Mutations in a nanobody designed against a Desmospora ribosomal-protein-serine acetyltransferase

Target, ribosomal-protein-serine acetyltransferase from Desmospora: MEKRQVTPMLILQGDPEIVLILFQLKDAPSLYHLINSSRNHLEPWLPWIREIHSLQAVEGYITRSLFDFSKGRQLHFGIWHQARLTGSVTVERIDTNSRIAELGYWLAPAYTGKGWMKRSVSQVIQYLFERHNINRVEIRCETDNKASNQVAQRLGFQLEGTLRQGAWKDGRFVDLHLYSLLRCHWKSPVDHCFTQINPPTLRT

Starting nanobody (VHH), numbered sequentially along the chain: EVQLVESGGGLVQAGGSLRLSCVASGITLGNNMLAWYRQPPGNERDWVATIVVGVKNHADSVKGRFTVSRDNAKNTLYLQMNSLEPEDTATYYCWDRDNQIWGQGTLVTVSS

Modelled complex:
Amino acid sequence: MEKRQVTPMLILQGDPEIVLILFQLKDAPSLYHLINSSRNHLEPWLPWIREIHSLQAVEGYITRSLFDFSKGRQLHFGIWHQARLTGSVTVERIDTNSRIAELGYWLAPAYTGKGWMKRSVSQVIQYLFERHNINRVEIRCETDNKASNQVAQRLGFQLEGTLRQGAWKDGRFVDLHLYSLLRCHWKSPVDHCFTQINPPTLRT
Amino acid sequence: EVQLVESGGGLVQAGGSLRLSCVASGITLGNNMLAWYRQPPGNERDWVATIVVGVKNHADSVKGRFTVSRDNAKNTLYLQMNSLEPEDTATYYCWDRDNQIWGQGTLVTVSS
């Protein structure tokens, strides 16, 4: 059988221990295992995890994410530490006309409390400012999600306000904090490395 | 049959050098994320180094002394170990994340 296409791959390596890699189909078993072992900690904040009930569901998610990457709409990174998958950072929305990107992120509970999310999100922010011509990065998180709020605060995001009843989750409305970070206030890491194979087709 | 086979271990004096090899069969290493781990006697496996494509990461305890590399033409992962110390004594394992497979290990003993 002919296997033809090299799928897109983007690697962010601006950190001595943590590598961010766009999810590939071959990561599906690792991602499924990580989600399964983390459900109780993640579901209160990430209801979509309930939809991930099989390896096939994870494969579908990864396939969609690679398609969205090829269209310049989203990036879904796995967070790898010592060759183990620990969580994800996602660029959920890219508005190239307004030069805005929105981030989401999660870590499995076994890997929290180590500063890894701040380090991971920092690499994505750097990539967005340097390679995607983004001017403004946004984070929306539930007001009660202390860990997610702390990541935004430690990265120097400005709290712009609270979106009252900004999301519907688990049969109720929840309030969201809106954080933003502007390119002019970002302090670049020194040695930032990107490796990209088969880059997406960009429209602007 | 998919397998990884490490070799190149042995007894070496402190300050010496060794190069470990991990040869893959039944799979192509290609762009896979590959890693070296080591298990000192009586301890858990510790991460040593990772390579994905051409990007390399090393544990603090081995930085500047160990270098991971790969040769795709030979389907082989390498670990060059210089300035060896008695604390480097361990069984060294290679790991292919993409195929989720370990090698059998090769013993390195560093004498003082």

All structures and binding effects described here were computed, and none were measured.

The V53A mutation, in CDR2 of the nanobody, strengthened predicted binding. The starting design could not be placed reliably on the target, whereas the variant took up a defined position with Ala53 grazing target Met9 and Ile11. So light a contact suggested that the benefit came from removing the bulk of valine. This variant became the parent sequence.

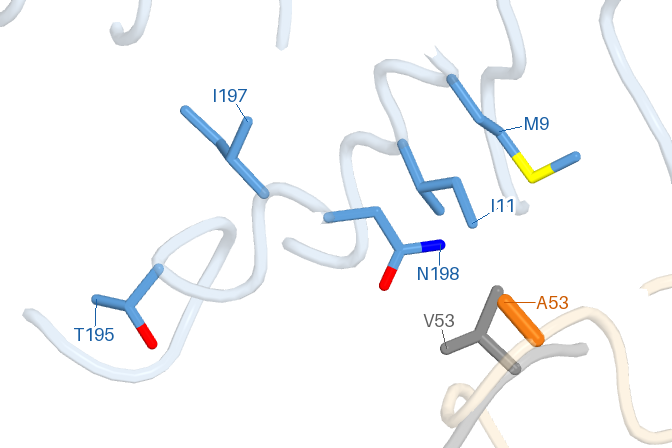
V53A near target Met9 and Ile11, with the old side chain in gray, the new one in orange and target residues in blue. The close-ups each come from a single predicted structure, whose polar contacts are dashed; the text counts only contacts that most of the models share.

V52I, also in CDR2, ranked worse than the parent sequence. Val52 had rested against target Ile11 and Ile21, both hydrophobic strand residues, and with isoleucine the binding geometry became uncertain. The patch may have had no room for an extra carbon. Val52 was retained.

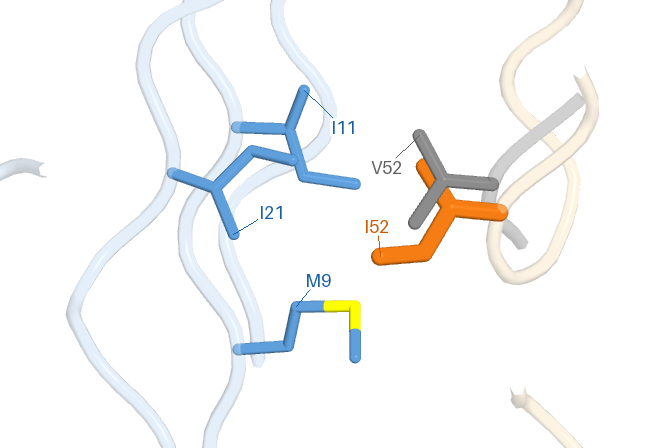
V52I beside target Met9, Ile11 and Ile21.

In CDR3, R97M made predicted binding much weaker. Arg97 had formed a salt bridge with target Asp27, hydrogen-bonded to the backbone of Lys26 and lain against Asp27 and Trp80. Methionine offers a long nonpolar chain but neither the charge nor the hydrogen-bond donors, which probably explained why no reliable complex emerged. The mutation was discarded.

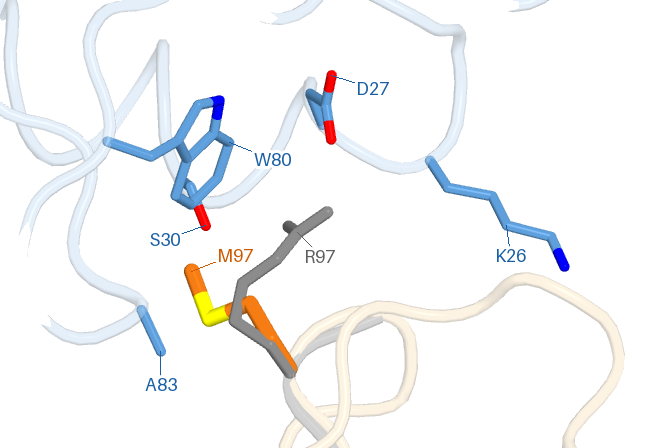
R97M laid onto the parent's pose, with target Lys26, Asp27, Ser30 and Trp80.

D98S, at the next CDR3 position, left predicted binding about unchanged. Asp98 had packed against target Lys26 while sitting near the like charge of Asp27, and serine only brushed Lys26. The nanobody also shifted: its Asn32 gave up a hydrogen bond to Lys26 and met Met9, Tyr37 reached Ala83, Val52 traded Ile21 for Gln13, and Val55 left Ile11. These gains and losses may have canceled, and Asp98 was kept.

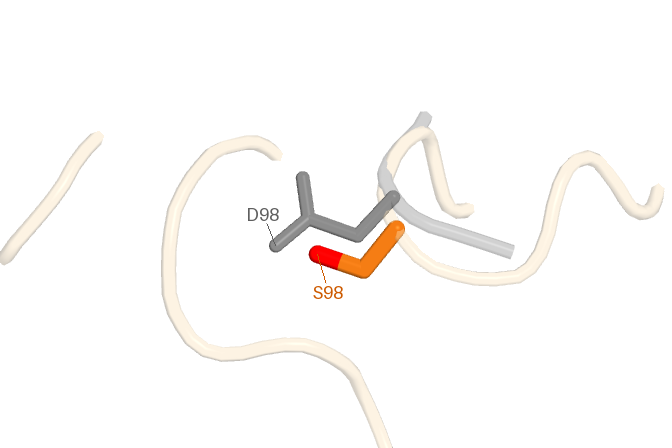
D98S with the parent laid onto the new pose and no target residue close enough to be drawn.

The CDR2 mutation V55T was computed to be unfavorable. Val55 had packed against target Ile11 and Gln13, and the threonine variant had no dependable placement. Threonine has nearly the shape of valine but replaces a methyl with a hydroxyl, so this contact appeared to need a nonpolar surface. The parent sequence stood.

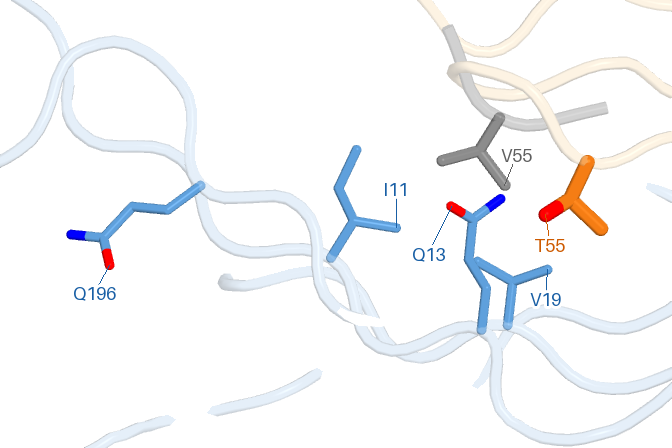
V55T with target Ile11, Gln13 and Val19.

With T50D, the design ranked far worse. Nanobody Thr50 had made only marginal contact with target Gln82 and Ala83 in a loop, yet aspartate left the complex poorly defined. A carboxylate partly shielded from water there, without a positive partner, could have been costly. Thr50 was kept.

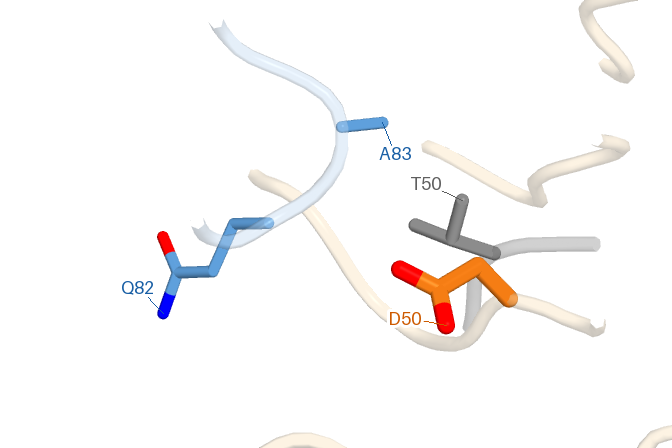
T50D next to target Gln82 and Ala83.

R97F greatly weakened predicted binding and was rejected. No credible arrangement replaced the one in which Arg97 engaged target Lys26, Asp27 and Trp80. A phenyl ring could in principle pack against tryptophan, but like methionine it could not pair with Asp27, which again pointed to the polar tip of arginine as important.

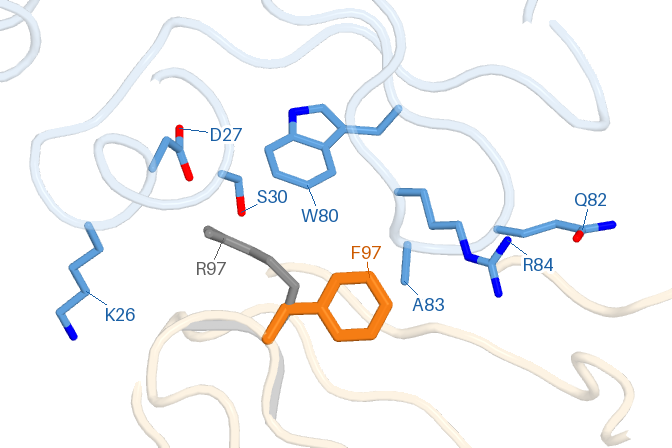
R97F laid onto the parent's pose, with target Lys26, Asp27, Ser30 and Trp80.

N57L, in CDR2, made predicted binding much stronger. Asn57 had hydrogen-bonded to target Gln13, whereas leucine packed against Val19 on a strand. A surface hydrogen bond competes with water and often contributes little, so covering a hydrophobic side chain was plausibly the better use of this position. The variant, carrying V53A and N57L, became the parent sequence.

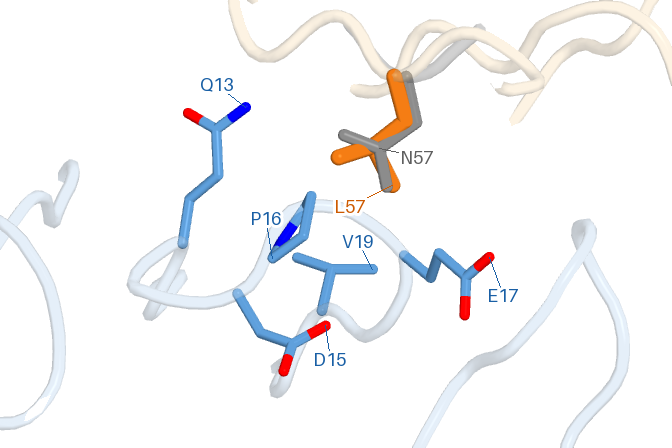
N57L among target Gln13, Asp15, Pro16, Glu17 and Val19.

T50N ranked worse and was not carried forward. Asparagine pressed against target Ala83, where the nanobody's threonine had only skimmed Gln82 and Ala83, so closer contact brought no benefit. Aspartate, of similar shape, had suffered a larger penalty on the earlier parent. Both results suggested that a longer polar group fitted poorly here, and that negative charge added to the cost.

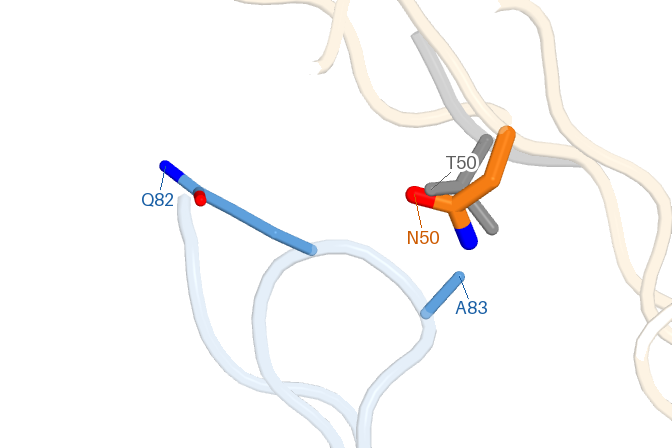
T50N beside target Gln82 and Ala83.

Predicted binding was weaker with L57M. Both leucine and methionine packed against target Val19, so the contacts alone did not account for the difference. Branched leucine may have fitted more snugly, or lost less freedom on binding than flexible methionine. Leu57 stayed.

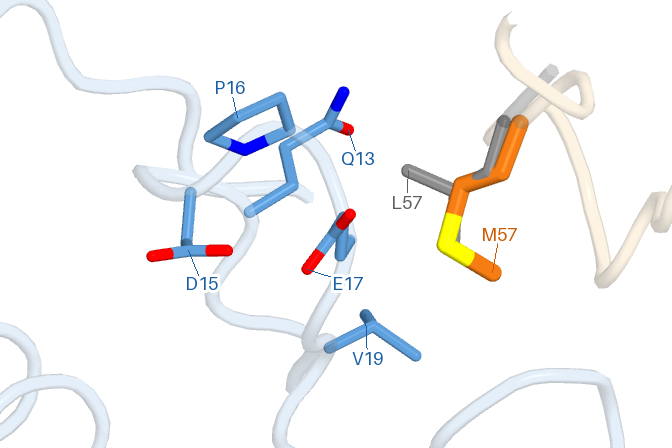
L57M with target Gln13, Glu17 and Val19.

V55F was computed to be strongly unfavorable. Phenylalanine kept the contacts of Val55 with target Ile11 and Gln13 and reached Thr195, while nanobody Gln100 gained a hydrogen bond to Ser30. However, nanobody Val52 came away from Ile11 and Ile21, and Asn32 lost its hydrogen bond to Lys26. The large ring seemed to have wedged its CDR2 neighbor off the hydrophobic patch, and Val55 was retained.

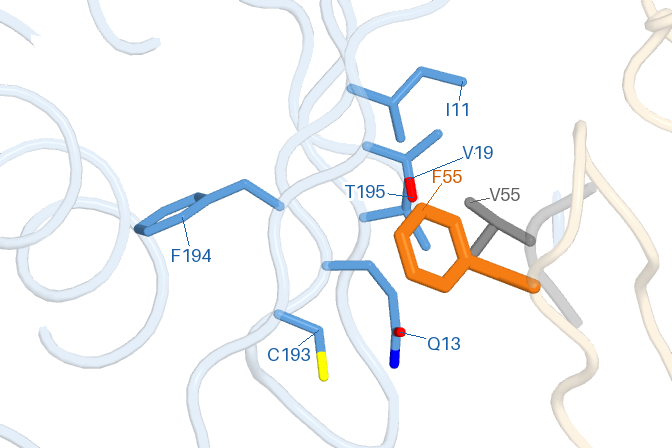
V55F near target Ile11, Gln13, Val19 and Thr195.

Q100D, in CDR3, ranked better than the parent sequence. Gln100 had lightly touched target Pro29 and Ser30, and aspartate made no lasting contact with the target. Elsewhere in the nanobody, Trp95 came to rest against target Ala83 and Arg84, Arg97 moved near the like charge of Lys26, and Asn32 lost its hydrogen bond to Lys26. The benefit was probably indirect, perhaps through a reseating of CDR3. Q100D joined V53A and N57L in the parent sequence.

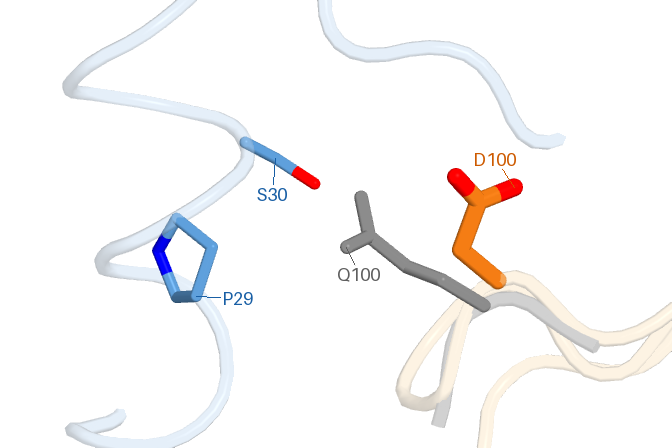
Q100D near target Pro29 and Ser30.

The CDR2 mutation K56L was computed to be roughly neutral. Lys56 had hydrogen-bonded to target Gln13 through its own backbone, and leucine held no persistent contact. Neither side chain appeared to contribute much to the interface, and Lys56 was left in place.

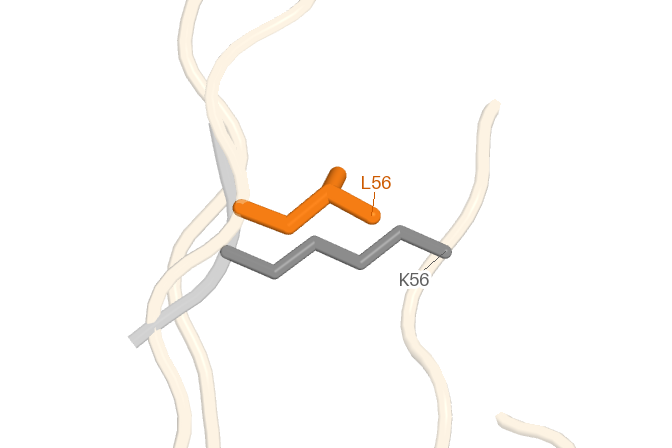
K56L, with no target residue close enough to be drawn.

V55Q weakened predicted binding. Glutamine still lay against target Gln13 and added a hydrogen bond to Thr195, but lacked the contact of valine with Ile11. Nanobody Leu57 also moved from Val19 to Glu17, and Arg97 was no longer close to Lys26. The new hydrogen bond apparently did not repay the lost hydrophobic packing. Together with the threonine and phenylalanine variants, this suggested that position 55 needed to be both small and nonpolar, and valine remained.

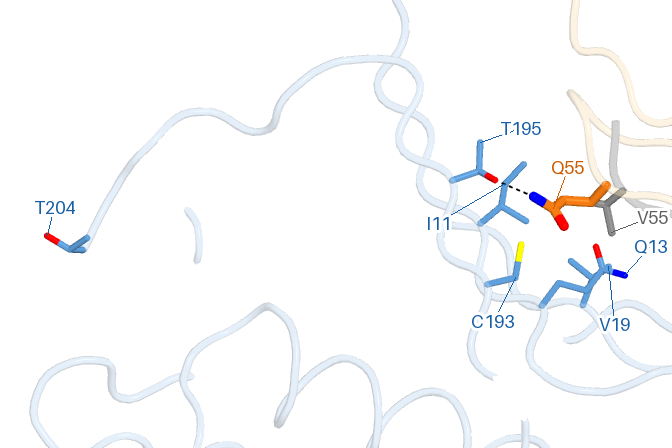
V55Q with target Ile11, Gln13, Val19 and Thr195.

The charge reversal R97E ranked far worse and was dropped. In this parent, Arg97 had formed a salt bridge with target Asp27, hydrogen-bonded to Ser30 and lain against Trp80, despite the nearby positive charge of Lys26. The glutamate variant could not be positioned with any certainty. Although it might have suited Lys26, it would have repelled Asp27, which seemed to be the more important partner.

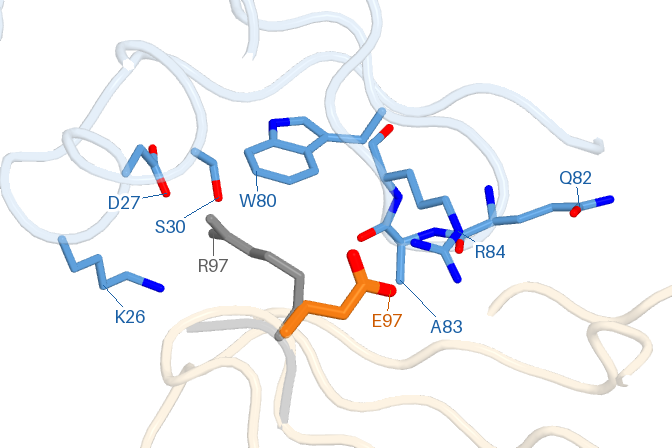
R97E laid onto the parent's pose, with target Lys26, Asp27, Ser30 and Trp80.

For D98L, predicted binding was much weaker. Nanobody Asp98 by then formed a salt bridge with target Lys26 as well as packing against it, still close to Asp27, and leucine gave no well-defined complex. Serine had been tolerated in an earlier parent that lacked this salt bridge. The penalty could therefore have come from losing the ion pair, from placing a bulky nonpolar group beside charged residues, or from both. Asp98 was retained.

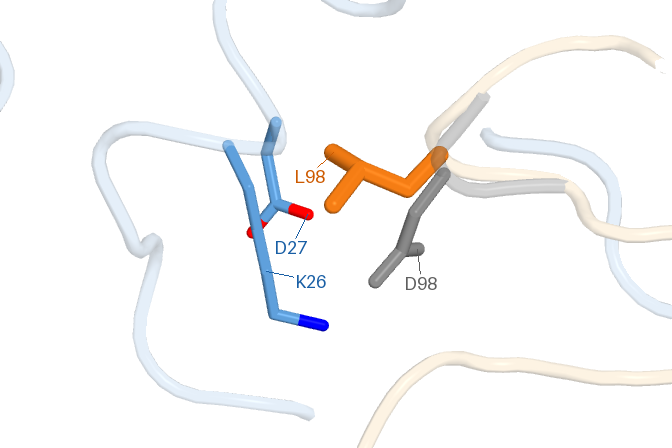
D98L laid onto the parent's pose, with target Lys26 and Asp27.

The best design carried V53A, N57L and Q100D. It ranked far better than the starting nanobody, and its interface was predicted with confidence.

Final nanobody: EVQLVESGGGLVQAGGSLRLSCVASGITLGNNMLAWYRQPPGNERDWVATIVAGVKLHADSVKGRFTVSRDNAKNTLYLQMNSLEPEDTATYYCWDRDNDIWGQGTLVTVSS

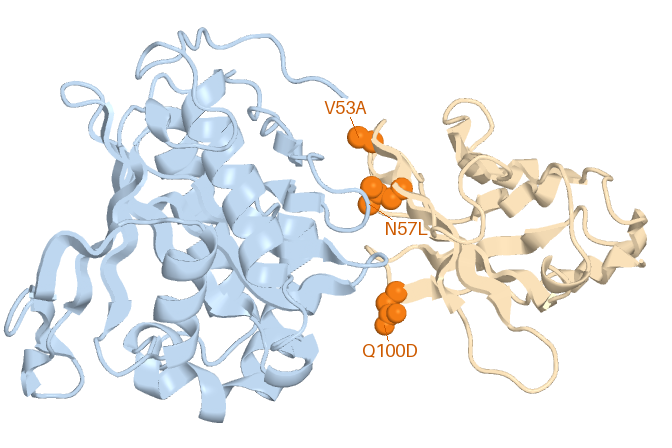
The whole final complex, with the target in pale blue, the nanobody in pale orange and the side chains changed by V53A, N57L and Q100D as orange spheres.

Overall, the predictions favored compact hydrophobic side chains in CDR2 against the target strands bearing Ile11, Val19 and Ile21. The preferred nanobody residues were Val52 on Ile11 and Ile21, Val55 on Ile11 and Gln13, and Leu57 on Gln13 and Val19, with a small alanine at position 53. Added bulk at 52 or 55, polarity at 55, and asparagine or methionine at 57 were disfavored, while position 56 accepted lysine or leucine.

At the target helix bearing Lys26, Asp27 and Ser30, the predictions favored complementary charges from CDR3. Nanobody Arg97, paired with Asp27 and lying against Trp80, tolerated none of the nonpolar or acidic replacements tried. Position 98 suited aspartate facing Lys26 or, in an earlier parent, serine, but not leucine. Aspartate was preferred to glutamine at position 100 despite making no steady contact. Nanobody Met33, Tyr37, Trp47 and Trp95 covered target Trp80 and the stretch from Gln82 to Arg84, though their contributions were not tested. Beside that stretch, the predictions favored keeping threonine at position 50 and avoiding asparagine and especially aspartate.